Target, a bacteriophage head decoration protein: MTSKETFTHYQPLGNSDPAHTATAPGGLSAKAPAMTPLMLDTSTRKLVAWDGTTDGAAVGILAVDADQTSTTLTYYKSGTFRYEDVLWPEAASDETKKRTAFAGTAISIV

Starting binder, a 112-residue nanobody (VHH): EVQLVESGGGLVQAGGSLRLSCVASGIILEEHKIAWYRQPPGNERDWVATIVEEYTVEADSVKGRFTVSRDNAKNTLYLQMNSLEPEDTATYYCWDANLEIWGQGTLVTVSS

Structure prediction before any mutation:
């Protein structure tokens, strides 16, 4: 069941704040679907799933399903994404932490 | 034309305070996600603090010492830096996340 929202806010690429992708080394420990928030592992400097608790640590959003065998990950480094479309980790129970998770990036959560 | 202009940097002794300003033109700062970054000598830029709407978030390394704020009437973003340490030495940049544009930077040097 979808809520009624403005059409321009749901058009990822090509709207007023288009999403851009990049690739980086992957360090996933398990399967992760597209729309999983990502962070950098501080020791390996590889992309892993965001832990849900470190303030402002998310660096991107996984663009394509991936797993622990994926040596590179394709992810969105910018863009406007609906809060409801992001696959937030269970540890991230605080809405404020989720909405500010991408504070150091060009990603906006609406 | 959109511009972000930082000021307020300088030389300060450890334990001291500075307030940086970022004056914006061509945008309404309140409507944008705006952040402070810093680039220590010989290193990459590190995120410092962000303000978006009513939310502020500071990096763990500066939490409790630095405060980001905005004056909408002056279209100006501030970074209040207290209890400065030599490790805070860097060029500080204002960044507009929506447009992905940077200011020119203002140098802060903290002497021991």
């Amino acid at each position: 069941m979808t809520s009624k929202e403005t059409f321009t806010h749901y058009q990822p690429l090509g709207n007023s704040d288009p999403a851009h992708t990049a690739t980086a080394p992957g360090g996933l420990s398990a399967k992760a679907p597209a729309m999983t928030p990502l962070m950098l592992d501080t020791s390996t400097r590889k992309l892993v799933a965001w832990d849900g608790t470190t303030d402002g640590a998310a660096v991107g959003i996984l663009a394509v399903d991936a797993d622990q065998t994926s040596t590179t990950l394709t992810y969105y480094k910018s863009g406007t994404f609906r809060y409801e479309d992001v696959l937030w980790p269970e540890a991230a129970s605080d809405e404020t932490k989720k909405r500010t998770a991408f504070a150091g990036t060009a990603i906006s959560i609406v | 034309e959109v511009q972000l202009v930082e000021s307020g940097g300088g030389l300060v002794q450890a334990g001291g305070s500075l307030r940086l300003s970022c004056v914006a033109s061509g945008i309404i700062l309140e409507e944008h996600k705006i952040a402070w970054y810093r680039q220590p000598p010989g290193n990459e830029r590190d995120w410092v603090a962000t303000i978006v709407e009513e939310y502020t978030v500071e990096a763990d390394s500066v939490k409790g010492r630095f405060t980001v704020s905005r004056d909408n009437a002056k279209n100006t973003l501030y970074l209040q830096m207290n209890s400065l340490e030599p490790e805070d030495t860097a060029t500080y940049y204002c960044w507009d996340a929506n447009l992905e544009i940077w200011g020119q930077g203002t140098l802060v040097t903290v002497s021991s």

The site centers on the target's F102–A106 loop, flanked by a helix carrying T96 and T100, a strand carrying I107, and a second loop with D55 and G56. The binder's K33, Y37 and T50 hydrogen bond to backbone in and just beyond the central loop, and its W47, W95 and E100 pack against that loop. Binder Y55 and V57 rest on the helix, while binder K63 forms a salt bridge with target D55.

All structures and binding effects described here are computed, and none is an experimental observation. Numbering runs sequentially along each chain rather than following an antibody scheme. Every mutation is in the binder and is judged against the template, the best design so far.

## Variant 1: T50F

T50, in CDR2, packs against target A103 and hydrogen bonds to its backbone. Phenylalanine here is disfavored by the calculation. No reliable binding pose emerges, possibly because the ring is too bulky for this spot and has no hydroxyl to offer the backbone.

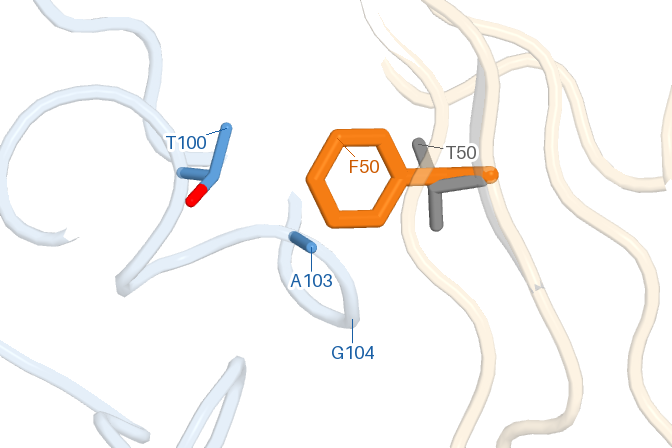
T50F overlaid on the template's pose near target T100, A103 and G104, with the old side chain in gray, the new one in orange and target residues in blue. The close-ups each come from a single predicted structure, whose polar contacts are dashed; only those that persist from model to model count as bonds in the text.

## Variant 2: T50K

Lysine replaces the same threonine and its contacts with target A103. The calculation strongly disfavors it, and the binder's placement becomes uncertain. A long, charged side chain is probably hard to bury against this uncharged stretch of loop.

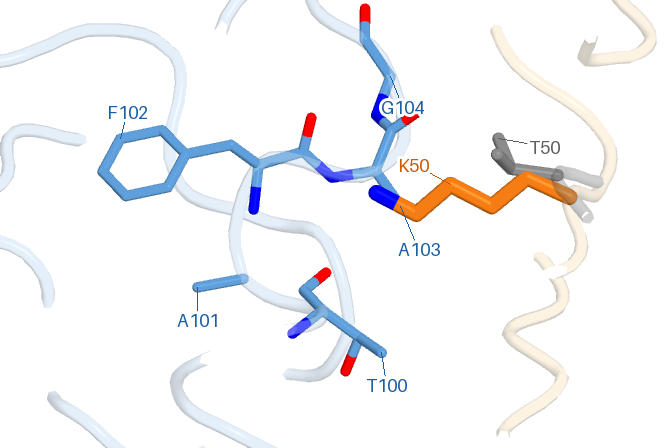
T50K overlaid on the template's pose, beside target residues T100 through G104.

## Variant 3: T50I

Isoleucine keeps the branched shape of T50 but lacks a hydroxyl for bonding to target A103. It is strongly disfavored, with no dependable pose. In this template, added nonpolar surface apparently cannot make up for the hydrogen bond.

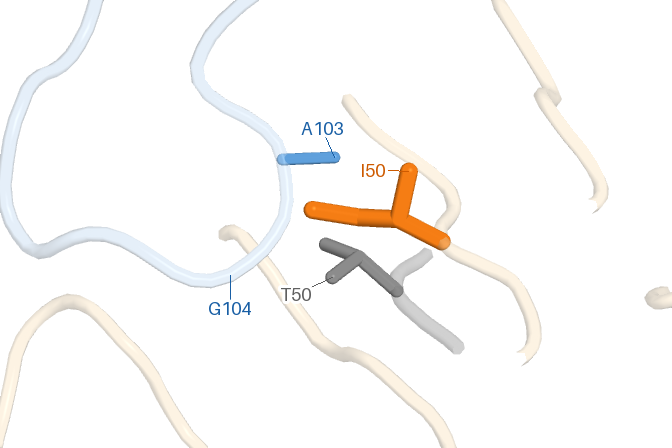
T50I with target A103 and G104.

## Variant 4: K33S

K33, in CDR1, hydrogen bonds to the backbone of target F102, T105 and I107 and packs on A103. Serine is disfavored by a wide margin, and the complex cannot be modelled with confidence. Lysine's amino group can serve several backbone carbonyls at once, an arrangement serine is probably too short to reproduce.

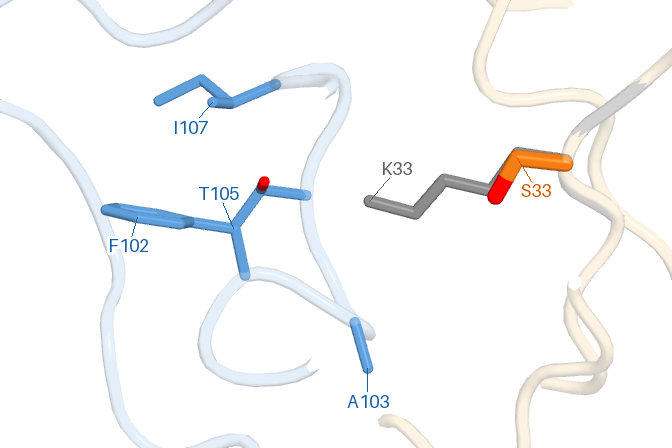
K33S overlaid on the template's pose, with target F102, A103, T105 and I107.

## Variant 5: V57L

V57, in CDR2, rests against target T100. Leucine is strongly favored by the calculation, and this variant becomes the template.

The pose shifts, with L57 reaching target D55 and A103 as well as T100. Binder Y55 gains packing on target R99 and binder N98 gains a hydrogen bond to target S108, while binder W47 leaves target G56. Leucine's extra reach seems to bridge the helix and the neighboring loops, seating the whole binder better.

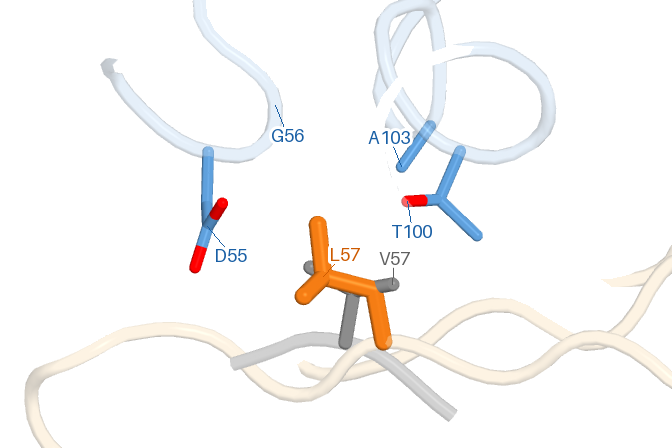
V57L with target D55, G56, T100 and A103.

## Variant 6: N98D

N98, in CDR3, now hydrogen bonds to target S108. The calculation is essentially indifferent to aspartate, so the template keeps asparagine. The pose moves but D98 retains the bond, suggesting that either of these similarly sized polar side chains can partner the serine.

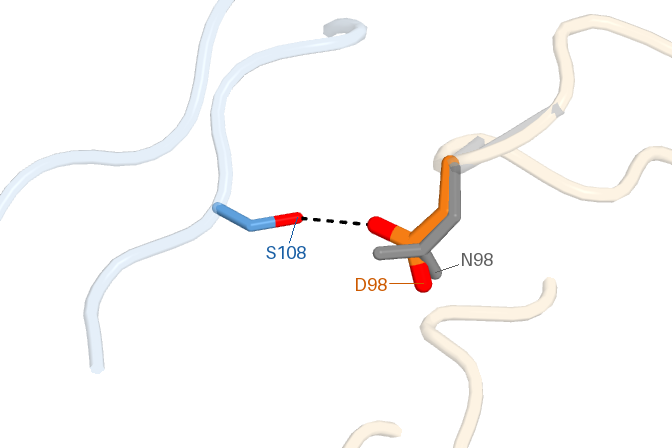
N98D beside target S108, with the old binder overlaid on the new pose.

## Variant 7: T50I

Isoleucine is tried again, now with L57 present, in place of the threonine that packs on and hydrogen bonds to target A103. This time it is favored, and T50I/V57L becomes the template.

I50 gives up the hydrogen bond and packs against target T100 and A103, while L57 loses its contact with A103. Binder K33 adds a bond to the A103 backbone, binder E53 forms a salt bridge with target R99, and binder Y55 packs on target E95. The pose adopted with L57 may leave a space that isoleucine fills, with K33 taking over the backbone bond. The same mutation can thus have opposite predicted effects depending on its neighbors.

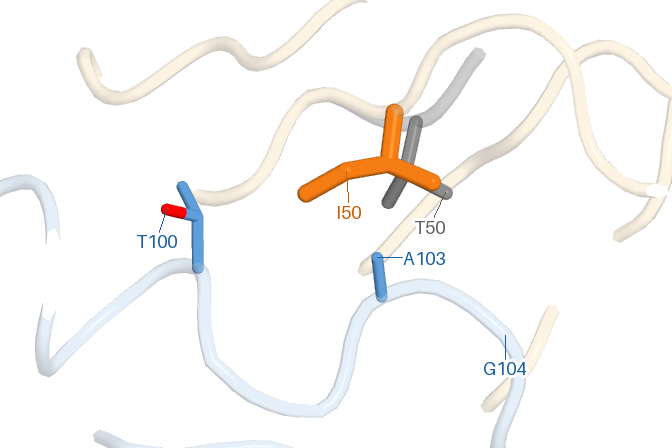
T50I with target T100, A103 and G104.

## Variant 8: N98F

Phenylalanine replaces the asparagine that hydrogen bonds to target S108. The result is heavily disfavored and has no trustworthy pose. Unlike asparagine or aspartate, the ring cannot make that bond, and it may also crowd the strand.

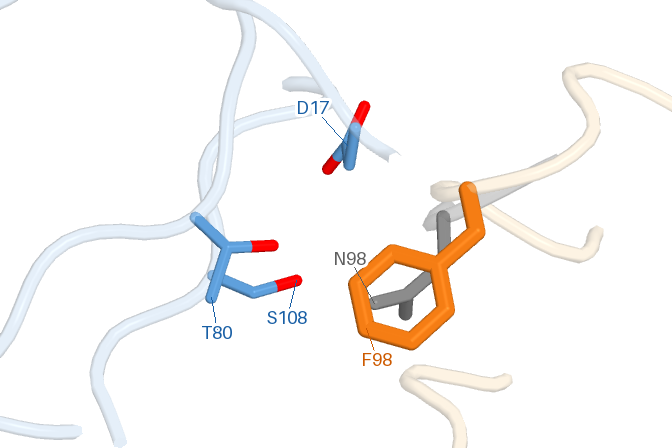
N98F overlaid on the template's pose, near target D17, T80 and S108.

## Variant 9: E31Y

E31, in CDR1, makes no lasting contact with the target. Tyrosine at this position is strongly disfavored by the calculation. Y31 makes no lasting contact either, yet binder E53 loses its salt bridge with target R99 and binder N98 loses its bond to target S108. The effect looks indirect, perhaps acting through the shape of CDR1.

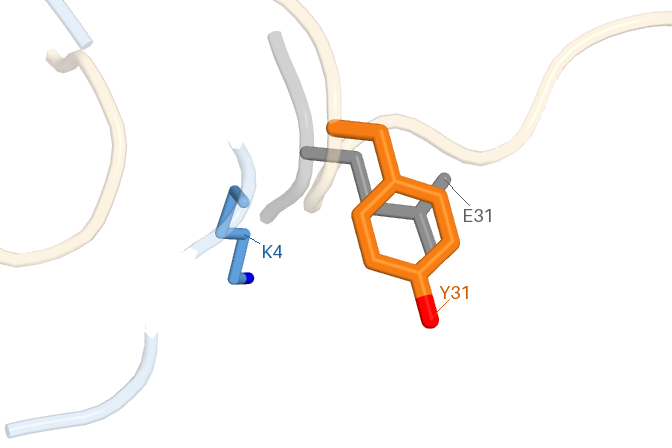
E31Y with target K4.

## Variant 10: V52N

V52, in CDR2, only grazes target R99 and I109. The calculation comes down heavily against asparagine, and no convincing pose is found. Such light contacts do not explain the loss, though valine may help hold CDR2 in shape.

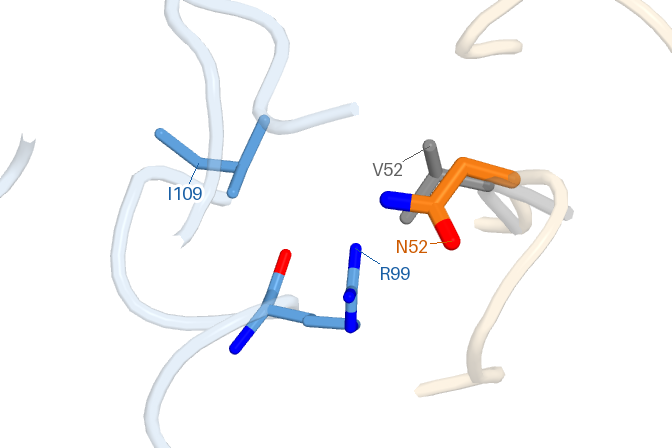
V52N overlaid on the template's pose, with target R99 and I109.

## Variant 11: L57Y

L57 packs against target D55 and T100. Tyrosine is strongly disfavored and leaves the binding mode unresolved. The space that suits leucine better than valine may be too tight for a long, rigid aromatic side chain.

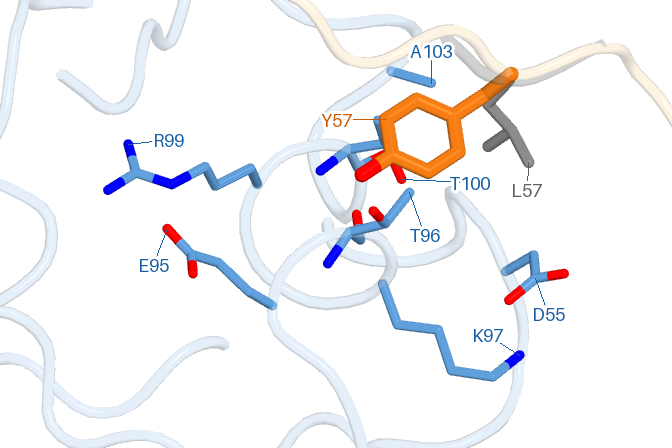
L57Y overlaid on the template's pose, among target residues including D55, T96, R99, T100 and A103.

## Variant 12: E100S

Binder E100, in CDR3, lies against target A106. Shortening it to serine is disfavored by the calculation. S100 has no steady contact with the target, and binder K33 loses its bond to the target A103 backbone. Glutamate's length probably lets it reach and support the edge of the loop.

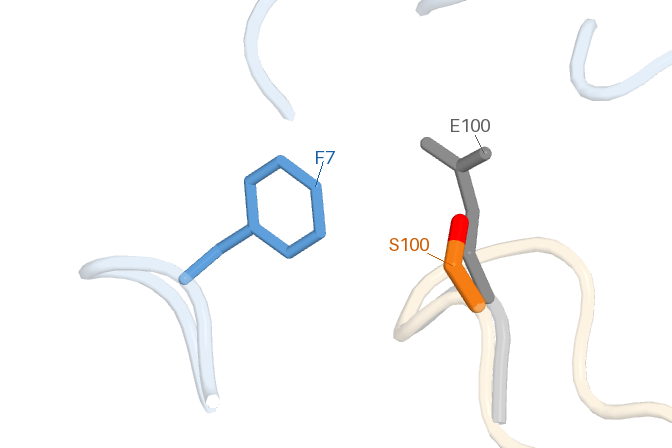
E100S with target F7, the old binder overlaid on the new pose.

## Variant 13: I34M

I34, in CDR1 next to K33, has no persistent contact with the target. The calculation favors methionine, making I34M/T50I/V57L the template. M34 also stays out of contact, so the interface offers no direct explanation. This position usually points into a nanobody's core, where methionine might subtly adjust the support for K33.

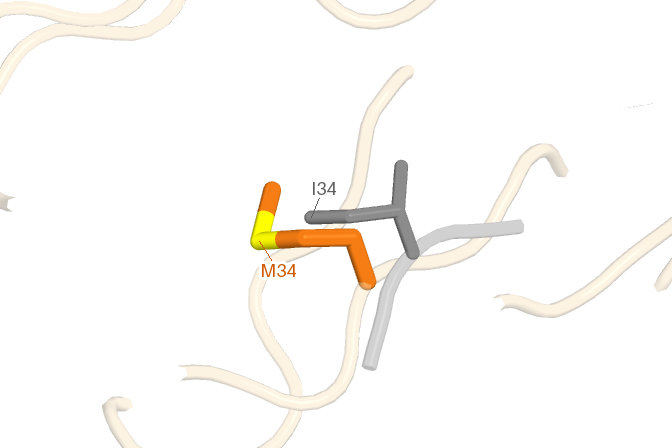
I34M, with no target residue near enough to be drawn.

## Variant 14: K33N

K33 now bonds to the backbone of target F102, A103, T105 and I107 and packs on A103. Asparagine is disfavored by a large margin.

N33 keeps the packing and the bonds to T105 and I107, but the pose shifts. Binder V52 and A97 gain contacts with target A103 and T105, respectively. In exchange, binder Y37 loses its bond to target G104, and binder W47 comes away from A103 and G104. Like serine, asparagine seems too short to hold the loop as lysine does.

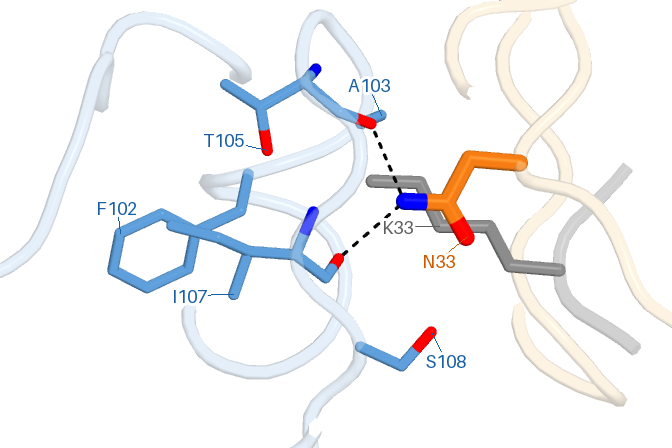
K33N with target F102, A103, T105, I107 and S108.

## Variant 15: E53D

E53, in CDR2, only brushes target R99 in the current template. Aspartate is neither favored nor disfavored to any real extent, and the template is unchanged. D53 has no steady target contact, which suggests that the salt bridge seen earlier contributes little at this stage.

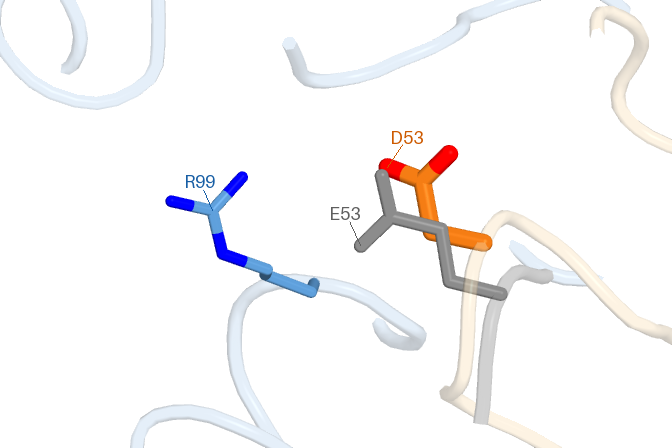
E53D with target R99.

## Variant 16: E100D

Aspartate keeps the charge of binder E100, which packs on target A106, but is one carbon shorter. The calculation disfavors it. D100 falls out of contact, and binder N98 loses its bond to target S108. Together with E100S, this suggests that reach matters here and that charge alone is not enough.

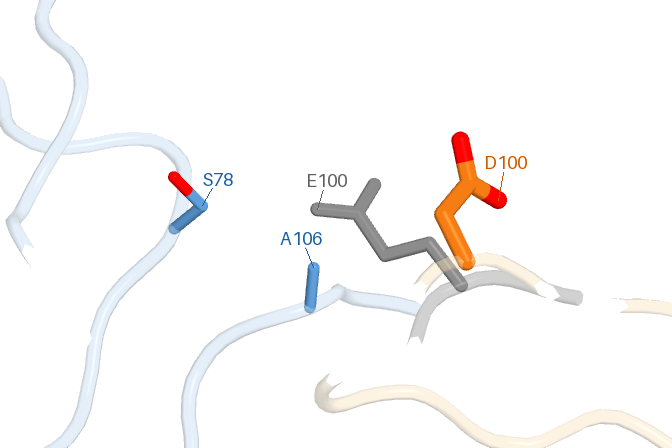
E100D with target S78 and A106.

## Variant 17: Y55Q

Binder Y55, in CDR2, hydrogen bonds to target E95 and packs along E95, T96 and R99. Glutamine is strongly disfavored, and the binder finds no well-defined position. Although it can form hydrogen bonds, it lacks the broad ring that probably steadies CDR2 against the helix.

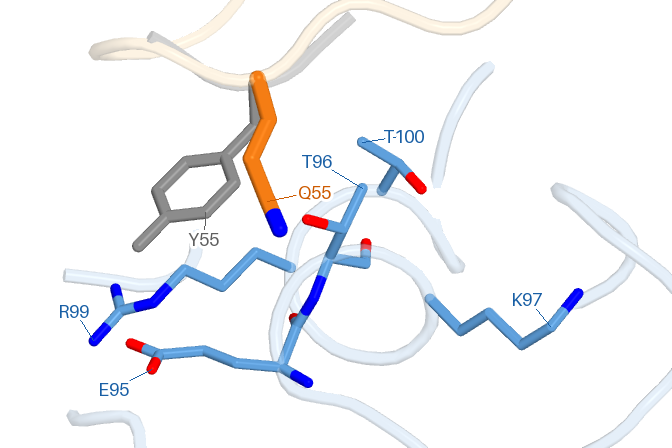
Y55Q overlaid on the template's pose, with target E95, T96, K97, R99 and T100.

## Variant 18: L57F

Phenylalanine replaces the leucine lying against target D55 and T100. It is sharply disfavored by the calculation and yields no reliable pose. Since tyrosine behaves the same way, the likely problem is the ring itself rather than tyrosine's hydroxyl.

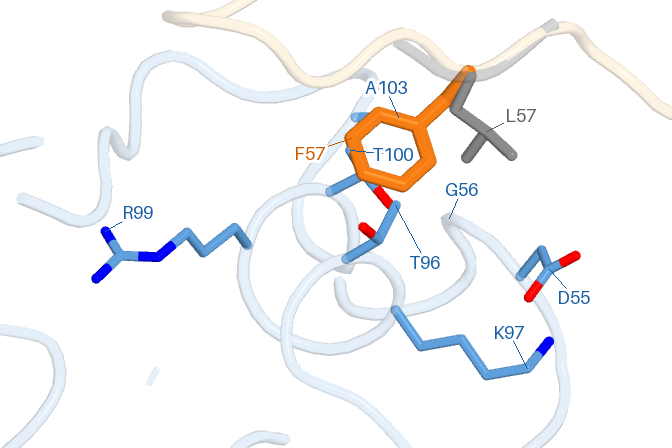
L57F overlaid on the template's pose, among target residues including D55, G56, R99, T100 and A103.

## What the target wants

The best design overall is I34M/T50I/V57L, which the calculation strongly favors over the starting nanobody and models with a confident interface.

Final sequence: EVQLVESGGGLVQAGGSLRLSCVASGIILEEHKMAWYRQPPGNERDWVAIIVEEYTLEADSVKGRFTVSRDNAKNTLYLQMNSLEPEDTATYYCWDANLEIWGQGTLVTVSS

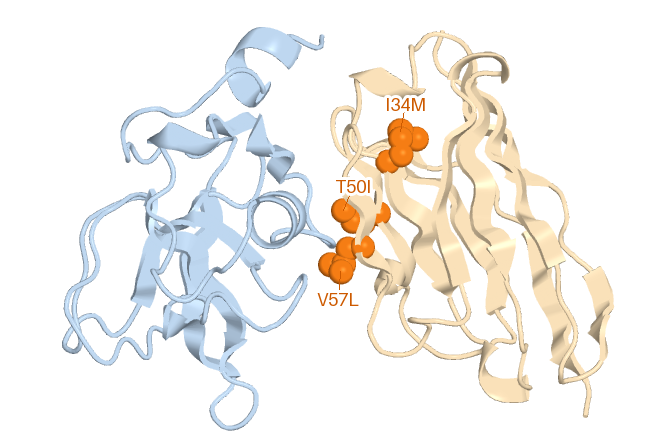
The whole final complex, with the target in pale blue, the binder in pale orange and the side chains that differ from the start as orange spheres.

The predictions favor a binder that grips the backbone of the target's F102–I107 stretch. Binder K33 is central to that grip, and neither shorter polar replacement substitutes for it. Binder Y37 bonds to target G104, W47 and W95 pack around the loop, and K63 pairs with target D55, though these four positions are not tested by mutation.

Near target T100, the calculation prefers medium-sized aliphatic side chains: leucine at binder position 57 and, once that is present, isoleucine at 50. Along the helix it favors tyrosine over glutamine at binder position 55. In CDR3, asparagine or aspartate at 98 suits target S108, and position 100 appears to need glutamate's reach to meet target A106.

The predictions argue against aromatic rings at binder positions 57 and 98, shorter side chains at 33 and 100, and phenylalanine or lysine at 50, at least in the starting background. Residues with little or no target contact also count: E31 and V52 are best retained over the replacements tried, and methionine is favored at 34.